Student: What is the target, and where does the binder sit?

Tutor: It is a bacterial nucleotidyltransferase family protein, possibly just one domain. The site is mostly helical, with hydrophobic side chains bordered by charged ones.

Student: The target sequence is: MEQRPEVLQAADRIINFCFFFAIDDVYYKMIGGAEMTHDVSAIQTILSPVFDSYDISRAVLFGSVAKGTATDNSDLDLMVDSKLRGLKFVGFMEAVRQAVGMPVDILNISHIEKGSRIEHEINSTGVTIYEK

The starting design, a 78-residue minibinder, is: SIEEKIKKFFKENYDELVELAIEIEKEIEEIDEDSIDYEEALYKAFLSKKKRFKEILEKLDPDAIEALRNYYKYNYLQ

This is the structural model for those sequences.
């Protein structure tokens, strides 16, 4: 008779993740947050501790930032070798976005089809910025 | 104390936080967990409510924000 509705139990878990997801923006706004950069060397330096924290095995920057053609409207395109799934991967995506100050498009290597155009682009223009 | 501020914050805002979380849960329940796009769809669902969560968090002062951030970073990363 004292069963909690399943919706309320899920809500508690979601609330905790939402704070985890949003709190960096609030924190860095209060102390002066990261600024957008297209410089690959700066991106490598900025993201190294993020990759460490999320136990990323390897990260390859590709797309317009890697080619030096990025604009203020460009996304950061990354391929990562990671075991992260679900909310942990989402938390990682947001940590990267917050650190570089621009929208991100992050692909897990396990989701890249061999022989695909995206694999070709990564192999031909990608810049490895992190490897354990 | 910072702990008392955080407890008061949760007590005062819990109903609104629950409402937002329920809206997010409804969105993520419709996402195919086997889809290659699963994590991207999850990310968009949380982004849709992020502004509201940020506004609520901004009721805390900087010391309480820092303490809460440290708690979540320490307990949610492996």
């Amino acid at each position: 008779m004292e069963q909690r509705p399943e919706v309320l139990q899920a809500a508690d878990r979601i609330i905790n993740f939402c704070f985890f997801f949003a709190i960096d923006d609030v924190y860095y706004k209060m102390i002066g947050g990261a600024e957008m950069t297209h410089d690959v060397s700066a991106i490598q330096t900025i993201l190294s501790p993020v990759f460490d924290s999320y136990d990323i095995s390897r990260a390859v920057l590709f797309g317009s930032v890697a080619k030096g053609t990025a604009t203020d409207n460009s996304d950061l395109d990354l391929m990562v070798d990671s075991k992260l799934r679900g909310l942990k991967f989402v938390g990682f995506m947001e940590a990267v976005r917050q650190a570089v100050g621009m929208p991100v498009d992050i692909l897990n290597i396990s989701h890249i089809e061999k022989g695909s155009r995206i694999e070709h682009e990564i192999n031909s223009t990608g810049v490895t910025i992190y490897e354990k | 104390s910072i702990e008392e501020k955080i407890k008061k914050f949760f007590k005062e805002n819990y109903d609104e936080l629950v409402e937002l979380a329920i809206e997010i849960e409804k969105e993520i329940e419709e996402i195919d967990e086997d889809s290659i796009d699963y994590e991207e769809a999850l990310y968009k669902a949380f982004l849709s409510k992020k502004k509201r969560f940020k506004e609520i968090l901004e009721k805390l002062d900087p010391d309480a924000i820092e303490a809460l951030r440290n708690y979540y970073k320490y307990n949610y990363l492996q």

Tutor: All structures and binding effects here are computed, and none has been checked by experiment. Each mutant alters the binder and is compared with the running best, initially the starting design.

Student: Phe46, in the binder's second helix, touches target Ile14, Phe17, Cys18, Phe21 and Leu87. Should I prioritize F46V?

Tutor: No, predicted binding falls sharply, and no reliable bound arrangement emerges. Valine is probably too short to fill this hydrophobic pocket.

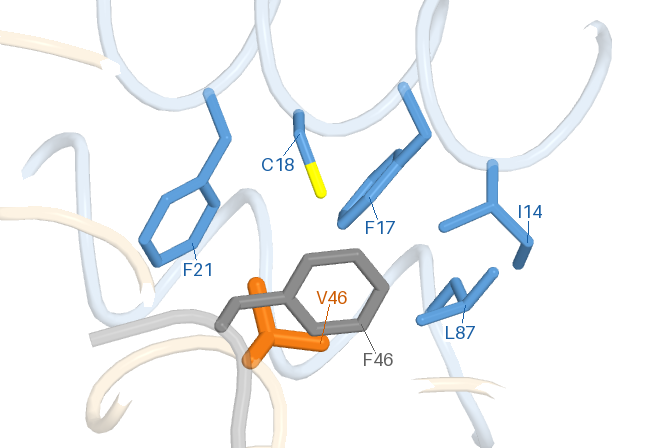
F46V by target Phe17, Cys18 and Phe21, with the old side chain gray, the new one orange and target residues blue. Each close-up shows one of several predicted models, with close polar atoms joined by dashes; the text goes by what most predictions agree on, which may be fewer bonds.

Student: What verdict would you give I24L? This first-helix isoleucine rests against target Ile14.

Tutor: Favourable; predicted binding goes up, making this the running best. Leu24 only grazes target Ile14, Cys18 and Leu87, but binder Tyr14 now packs against target Asp12 and Ile15, and binder Val18 against target Ala11. Some other contacts go, so the benefit may come from how the helix settles.

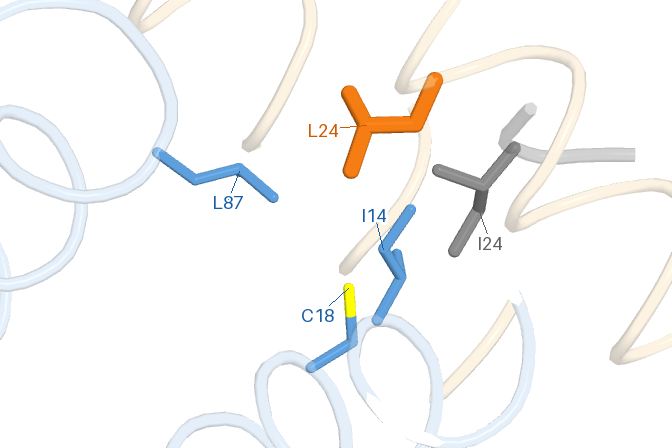
I24L with target Ile14, Cys18 and Leu87.

Student: Binder Tyr14 and Tyr72 hydrogen-bond to target Asp12 and Asn16 respectively, while binder Leu57 covers target Phe19, Ala22, Ile23 and Val26. Does Y14R+L57E+Y72H improve binding?

Tutor: No, it is predicted to be far worse, with no dependable placement. Burying glutamate among hydrophobic residues is a plausible cost, but the changes can't be separated.

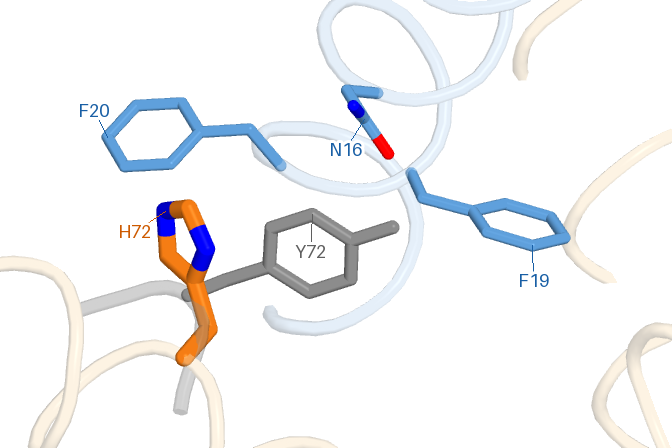
Y72H laid onto the earlier design's pose, with target Asn16, Phe19 and Phe20.

Student: Tyr76, in the binder's tail, lies against target Asn16, Phe17 and Phe20. Does Y76F impair binding?

Tutor: Yes, modelled binding is impaired. Phenylalanine keeps the same neighbours, so the contacts don't explain it. The hydroxyl may suit this partly polar spot.

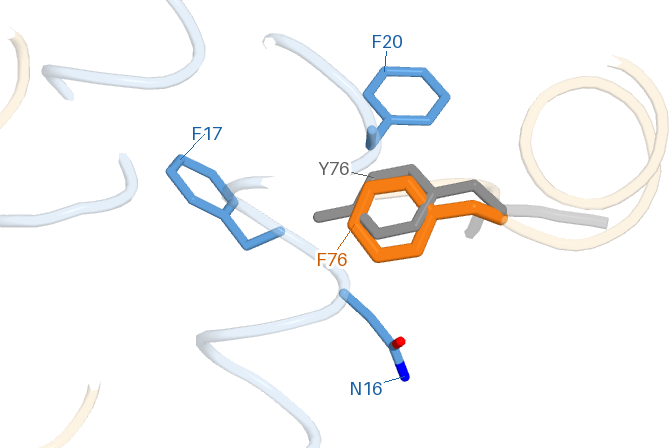
Y76F with target Asn16, Phe17 and Phe20.

Student: Third-helix Tyr71 has no lasting target contact. Is the interaction likely to be reinforced by Y71F?

Tutor: No, it is predicted to stay much as it is. Phenylalanine also stays clear of the target, so this hydroxyl seems dispensable. The running best keeps tyrosine.

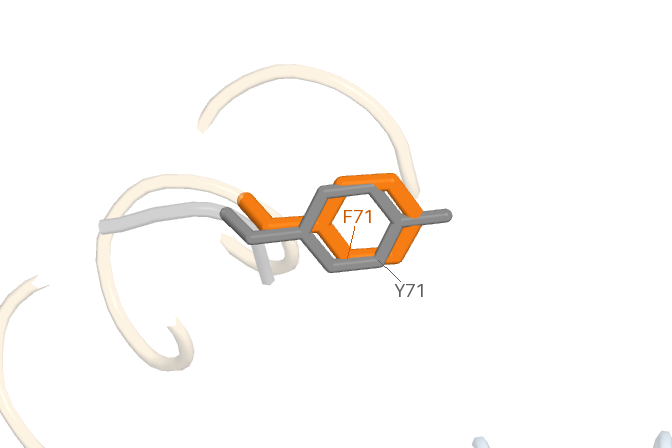
Y71F, with no target residue close enough to be drawn.

Student: In the running best, binder Phe46 touches target Phe17, Cys18, Val90 and Glu94. If the binder carried F46L, would binding get stronger?

Tutor: No, it is expected to weaken. Leucine reaches target Phe17, Phe21 and Val90, but the binder's loop loses backbone hydrogen bonds to target His111. Leucine probably replaces the ring's bulk only partly.

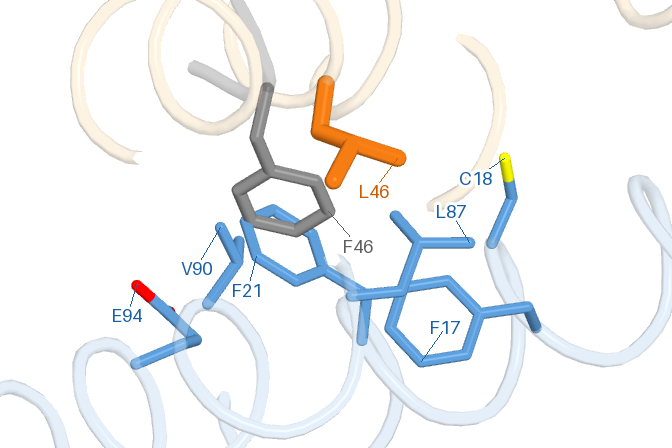
F46L with target Phe17, Cys18, Phe21 and Val90.

Student: Should I prioritize D15E+E25D+L57R? Binder Asp15 has no steady partner, Glu25 touches target Ile14, and Leu57 covers the patch around target Phe19 and Ile23.

Tutor: No, predicted binding falls a long way. Arg57 forms a salt bridge with target Asp24 and a hydrogen bond to the Phe19 backbone, but leaves Ala22 and Val26. The other two keep their roles. Lost hydrophobic cover may outweigh the new bonds, though that isn't isolated.

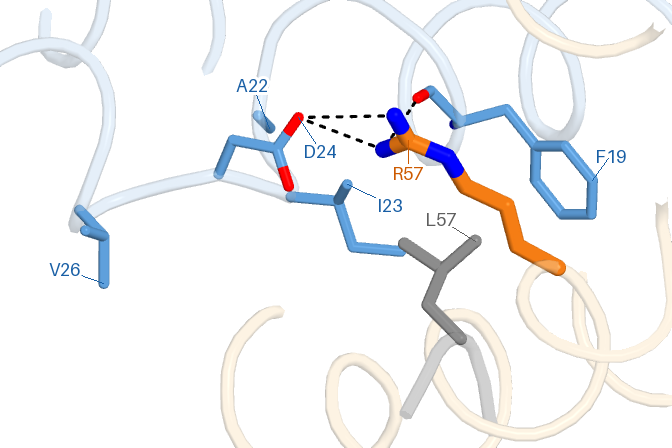
L57R with target Phe19, Ala22, Ile23, Asp24 and Val26.

Student: Binder Ala21 sits against target Ala11 and Ile14, while loop residues Ser35 and Ile36 contact target His111. What is your verdict on A21I+S35N+I36W?

Tutor: Strongly unfavourable in the predictions. The binder shifts: Ile21 moves to target Ile15, Asn35 disengages, Trp36 holds His111, and binder Tyr14 loses target Asp12. Extra bulk may push the first helix out of place, but any of the changes could contribute.

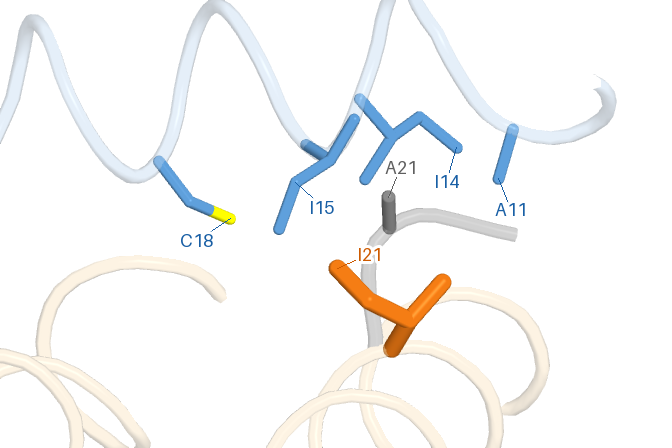
A21I with target Ala11, Ile14 and Ile15.

Student: Does I65V improve binding? This third-helix isoleucine meets target Val26, Tyr27 and Met30.

Tutor: No, it makes predicted binding worse. Valine keeps those neighbours and adds target Ile23, so the contacts give no clear reason. The smaller side chain may fit less snugly.

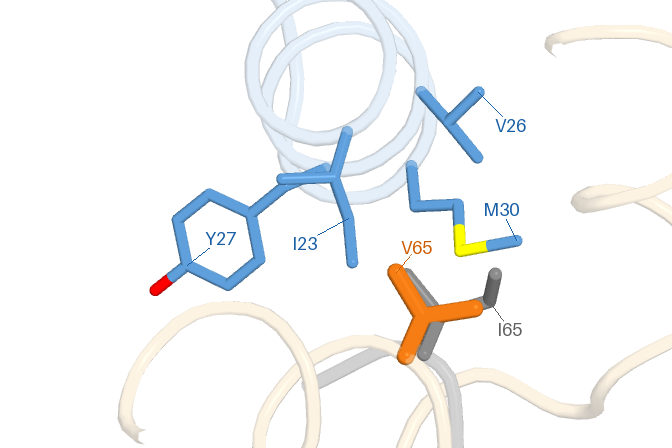
I65V with target Ile23, Val26, Tyr27 and Met30.

Student: Back at binder Phe46, between target Phe17, Cys18 and Val90, does F46A impair binding?

Tutor: Yes, severely, according to the predictions. Alanine touches only target Phe17 and Phe21, and binder Tyr14 loses its hold too. With valine and leucine also worse, this pocket seems to need a large side chain.

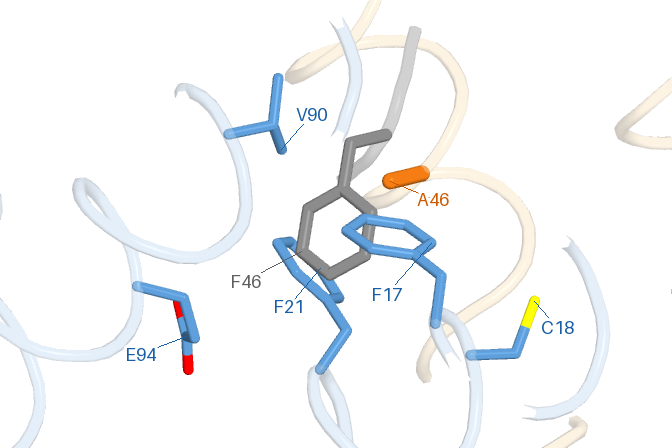
F46A with target Phe17, Cys18, Phe21 and Val90.

Student: Binder Glu25 leans on target Ile14. Is E25R likely to reinforce the interaction?

Tutor: No, it is predicted to undermine it. Arginine still touches Ile14 and gains no salt bridge, while binder Tyr14 loses target Asp12 and Ile15. The charge reversal may disturb how the first helix sits.

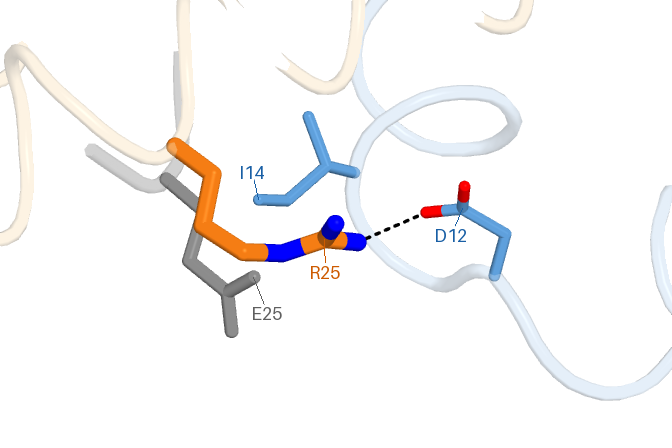
E25R with target Asp12 and Ile14, the old binder laid onto the new pose.

Student: First-helix Phe10 packs against target Phe19. Would binding get stronger with F10A?

Tutor: No, it is expected to weaken greatly. Alanine no longer reaches Phe19 and merely brushes target Met1. The ring probably helps enclose Phe19 and may also support the binder's core.

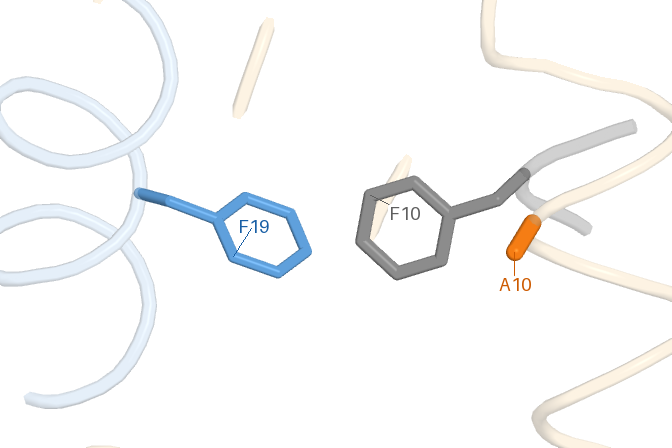
F10A with target Phe19.

Student: Should I prioritize F53A? This second-helix phenylalanine covers target Ile15, Cys18 and Phe19.

Tutor: No, computed binding drops steeply. Alanine just skims target Ala22, and binder Phe9 also loses target Phe19. Removing the ring probably hollows out the hydrophobic centre of the interface.

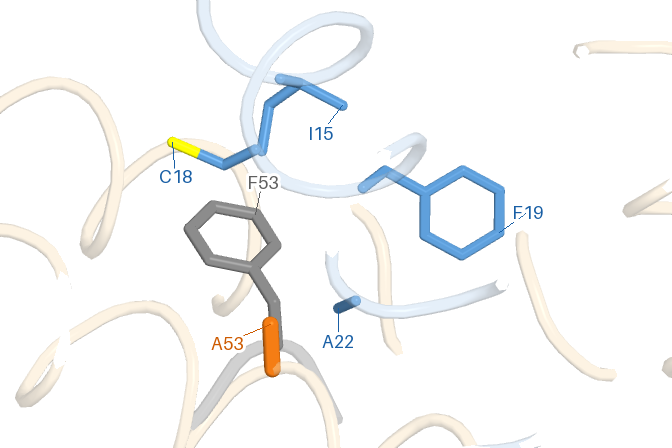
F53A with target Ile15, Cys18, Phe19 and Ala22.

Student: What about the verdict on F53W+E58Y+Y72W? Besides Phe53 on that patch, this involves binder Glu58, paired with target Lys29, and Tyr72, on target Asn16, Phe19 and Phe20.

Tutor: Unfavourable; predicted binding goes far down. Trp53 loses target Phe19, Tyr58 trades the salt bridge for packing, and Trp72 loses Phe20 and the Asn16 hydrogen bond. Larger rings seem a poor fit, though the blame can't be divided.

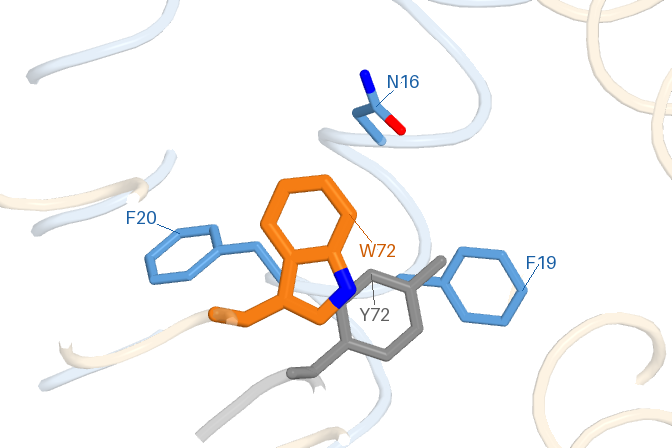
Y72W with target Asn16, Phe19 and Phe20.

Student: Binder Arg69 forms a salt bridge with target Asp24 and a hydrogen bond with Tyr28. Does F53E+E58D+R69N, which also replaces the ring on target Phe19 and the partner of target Lys29, improve binding?

Tutor: No, the prediction is much worse, without a trustworthy complex. Glutamate probably suits the hydrophobic centre badly, and the shorter side chains could forfeit both salt bridges, but their separate effects are unknown.

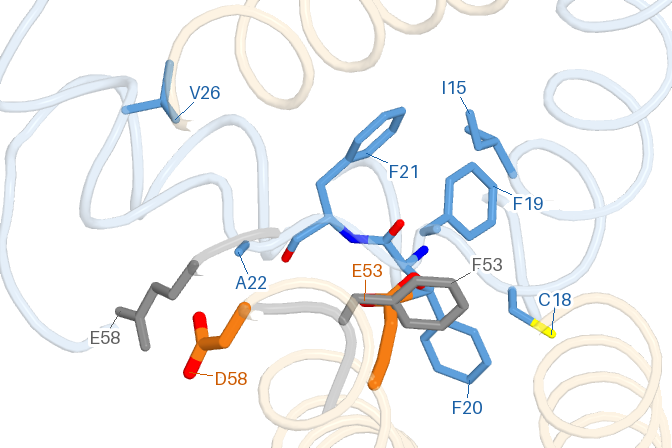
F53E and E58D with target Ile15, Cys18, Phe19 and Val26.

Student: First-helix Leu17 touches target Ile15 and Phe19. Does L17I impair binding?

Tutor: Yes, predicted binding suffers. Isoleucine keeps both neighbours, but binder Tyr14 loses target Asp12 and Ile15. Branching close to the backbone may nudge the helix.

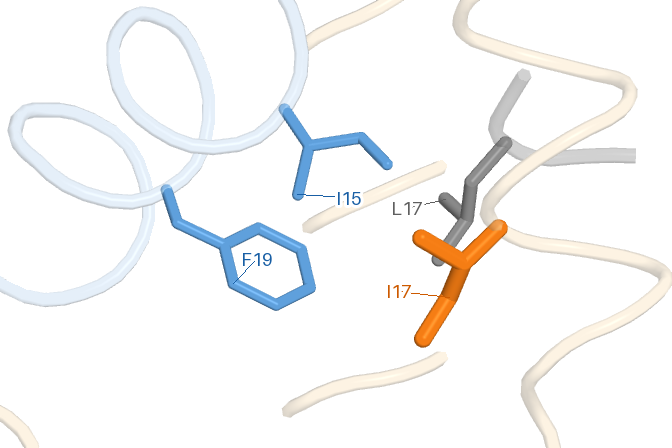
L17I with target Ile15 and Phe19.

Student: Binder Tyr38 contacts target Arg85, Gly86 and His111. Binder Tyr43 lies on target Met93 and Val104 and hydrogen-bonds to Glu94, and binder Pro62 touches target Met30. Is Y38E+Y43K+P62M likely to reinforce the interaction?

Tutor: No, the models suggest it is undermined. Glu38 has no steady partner and Lys43 touches only target Val90, although Met62 adds target Tyr27 and Ile31. Losing the tyrosines may be the cost, since neither new charge finds a salt bridge.

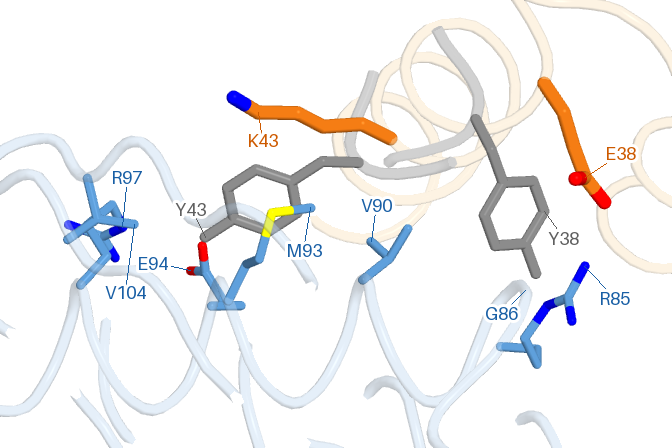
Y43K and Y38E with target Arg85, Gly86, Val90, Met93 and Glu94.

Student: Binder Ile28 touches target Leu87, and binder Glu66 touches target Tyr27. Binder Lys54 lies on target Ala22 and Val26 and forms a salt bridge with Asp25. Would I28R+K54E+E66Q make binding stronger?

Tutor: Yes, it is predicted to get stronger, and this becomes the running best. Arg28 has no steady target contact, Gln66 stays on Tyr27, and Glu54 keeps its packing but faces the like-charged Asp25. Those contacts don't explain the gain. The second helix may seat better, as binder Leu42, Tyr43 and Glu39 pick up target Leu87, Val90 and the Gly86 backbone respectively. No single change earns the credit.

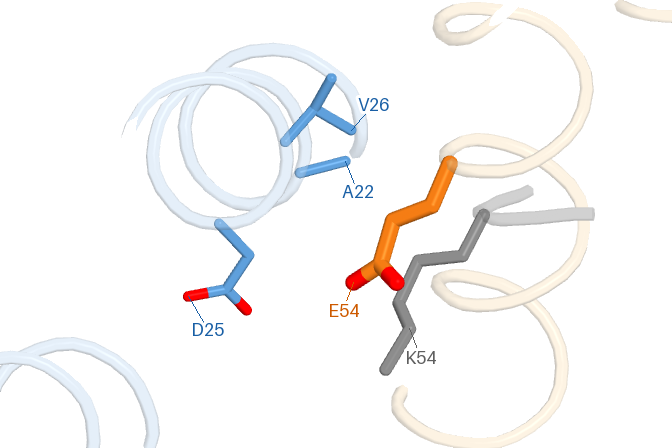
K54E with target Ala22, Asp25 and Val26.

Student: Binder Lys50 forms salt bridges with target Asp25 and Glu94, while binder Leu17 and Leu57 flank target Phe19. Should I prioritize L17N+K50E+L57F?

Tutor: No, predicted binding falls heavily, and no convincing pose remains. Glutamate would face acidic residues, asparagine would remove hydrophobic cover, and phenylalanine might crowd its patch. Any of these could be responsible.

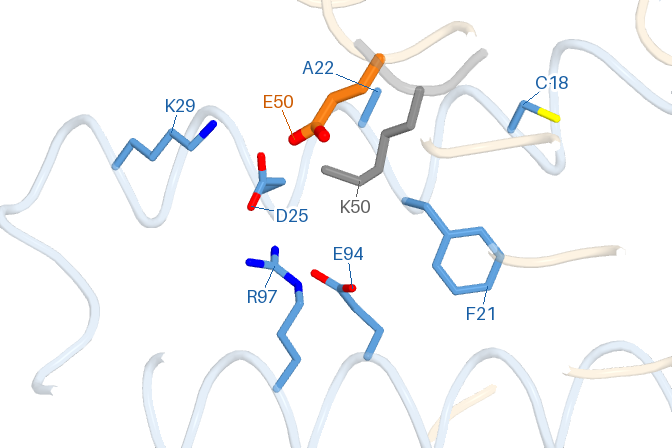
K50E with target Phe21, Asp25, Glu94 and Arg97.

Student: Which design comes out best overall?

Tutor: The one carrying I24L+I28R+K54E+E66Q, which is predicted to bind far better than the start, with a confidently modelled interface. Its sequence is: SIEEKIKKFFKENYDELVELAIELEKEREEIDEDSIDYEEALYKAFLSKKKRFEEILEKLDPDAIQALRNYYKYNYLQ

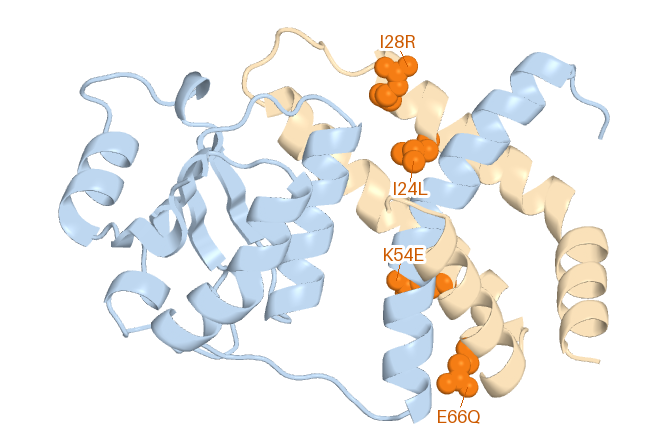
The final complex, target pale blue and binder pale orange, with I24L, I28R, K54E and E66Q as orange spheres.

Student: So what does this target want from a binder?

Tutor: Above all, the predictions favor aromatic rings against its hydrophobic helix: binder Phe46 by target Phe17, Cys18 and Phe21, and binder Phe10 and Phe53 around target Phe19. Shape matters nearby, where they prefer leucine at binder positions 17 and 24, isoleucine at 65 and tyrosine at 76.

With less certainty, because these were changed only in combinations, they favor keeping binder Ala21 small, Leu57 aliphatic, and tyrosines at 14, 43 and 72 for packing and hydrogen bonds. The same caution applies to the salt bridges from binder Lys50 to target Asp25 and Glu94, Glu58 to target Lys29, and Arg69 to target Asp24.

The predicted gains come from changing positions around this core, though binder Glu25 does better than arginine. What the predictions argue against is shrinking the central rings, placing charges on the hydrophobic patch, or assuming that a bigger side chain or an added contact means a better fit.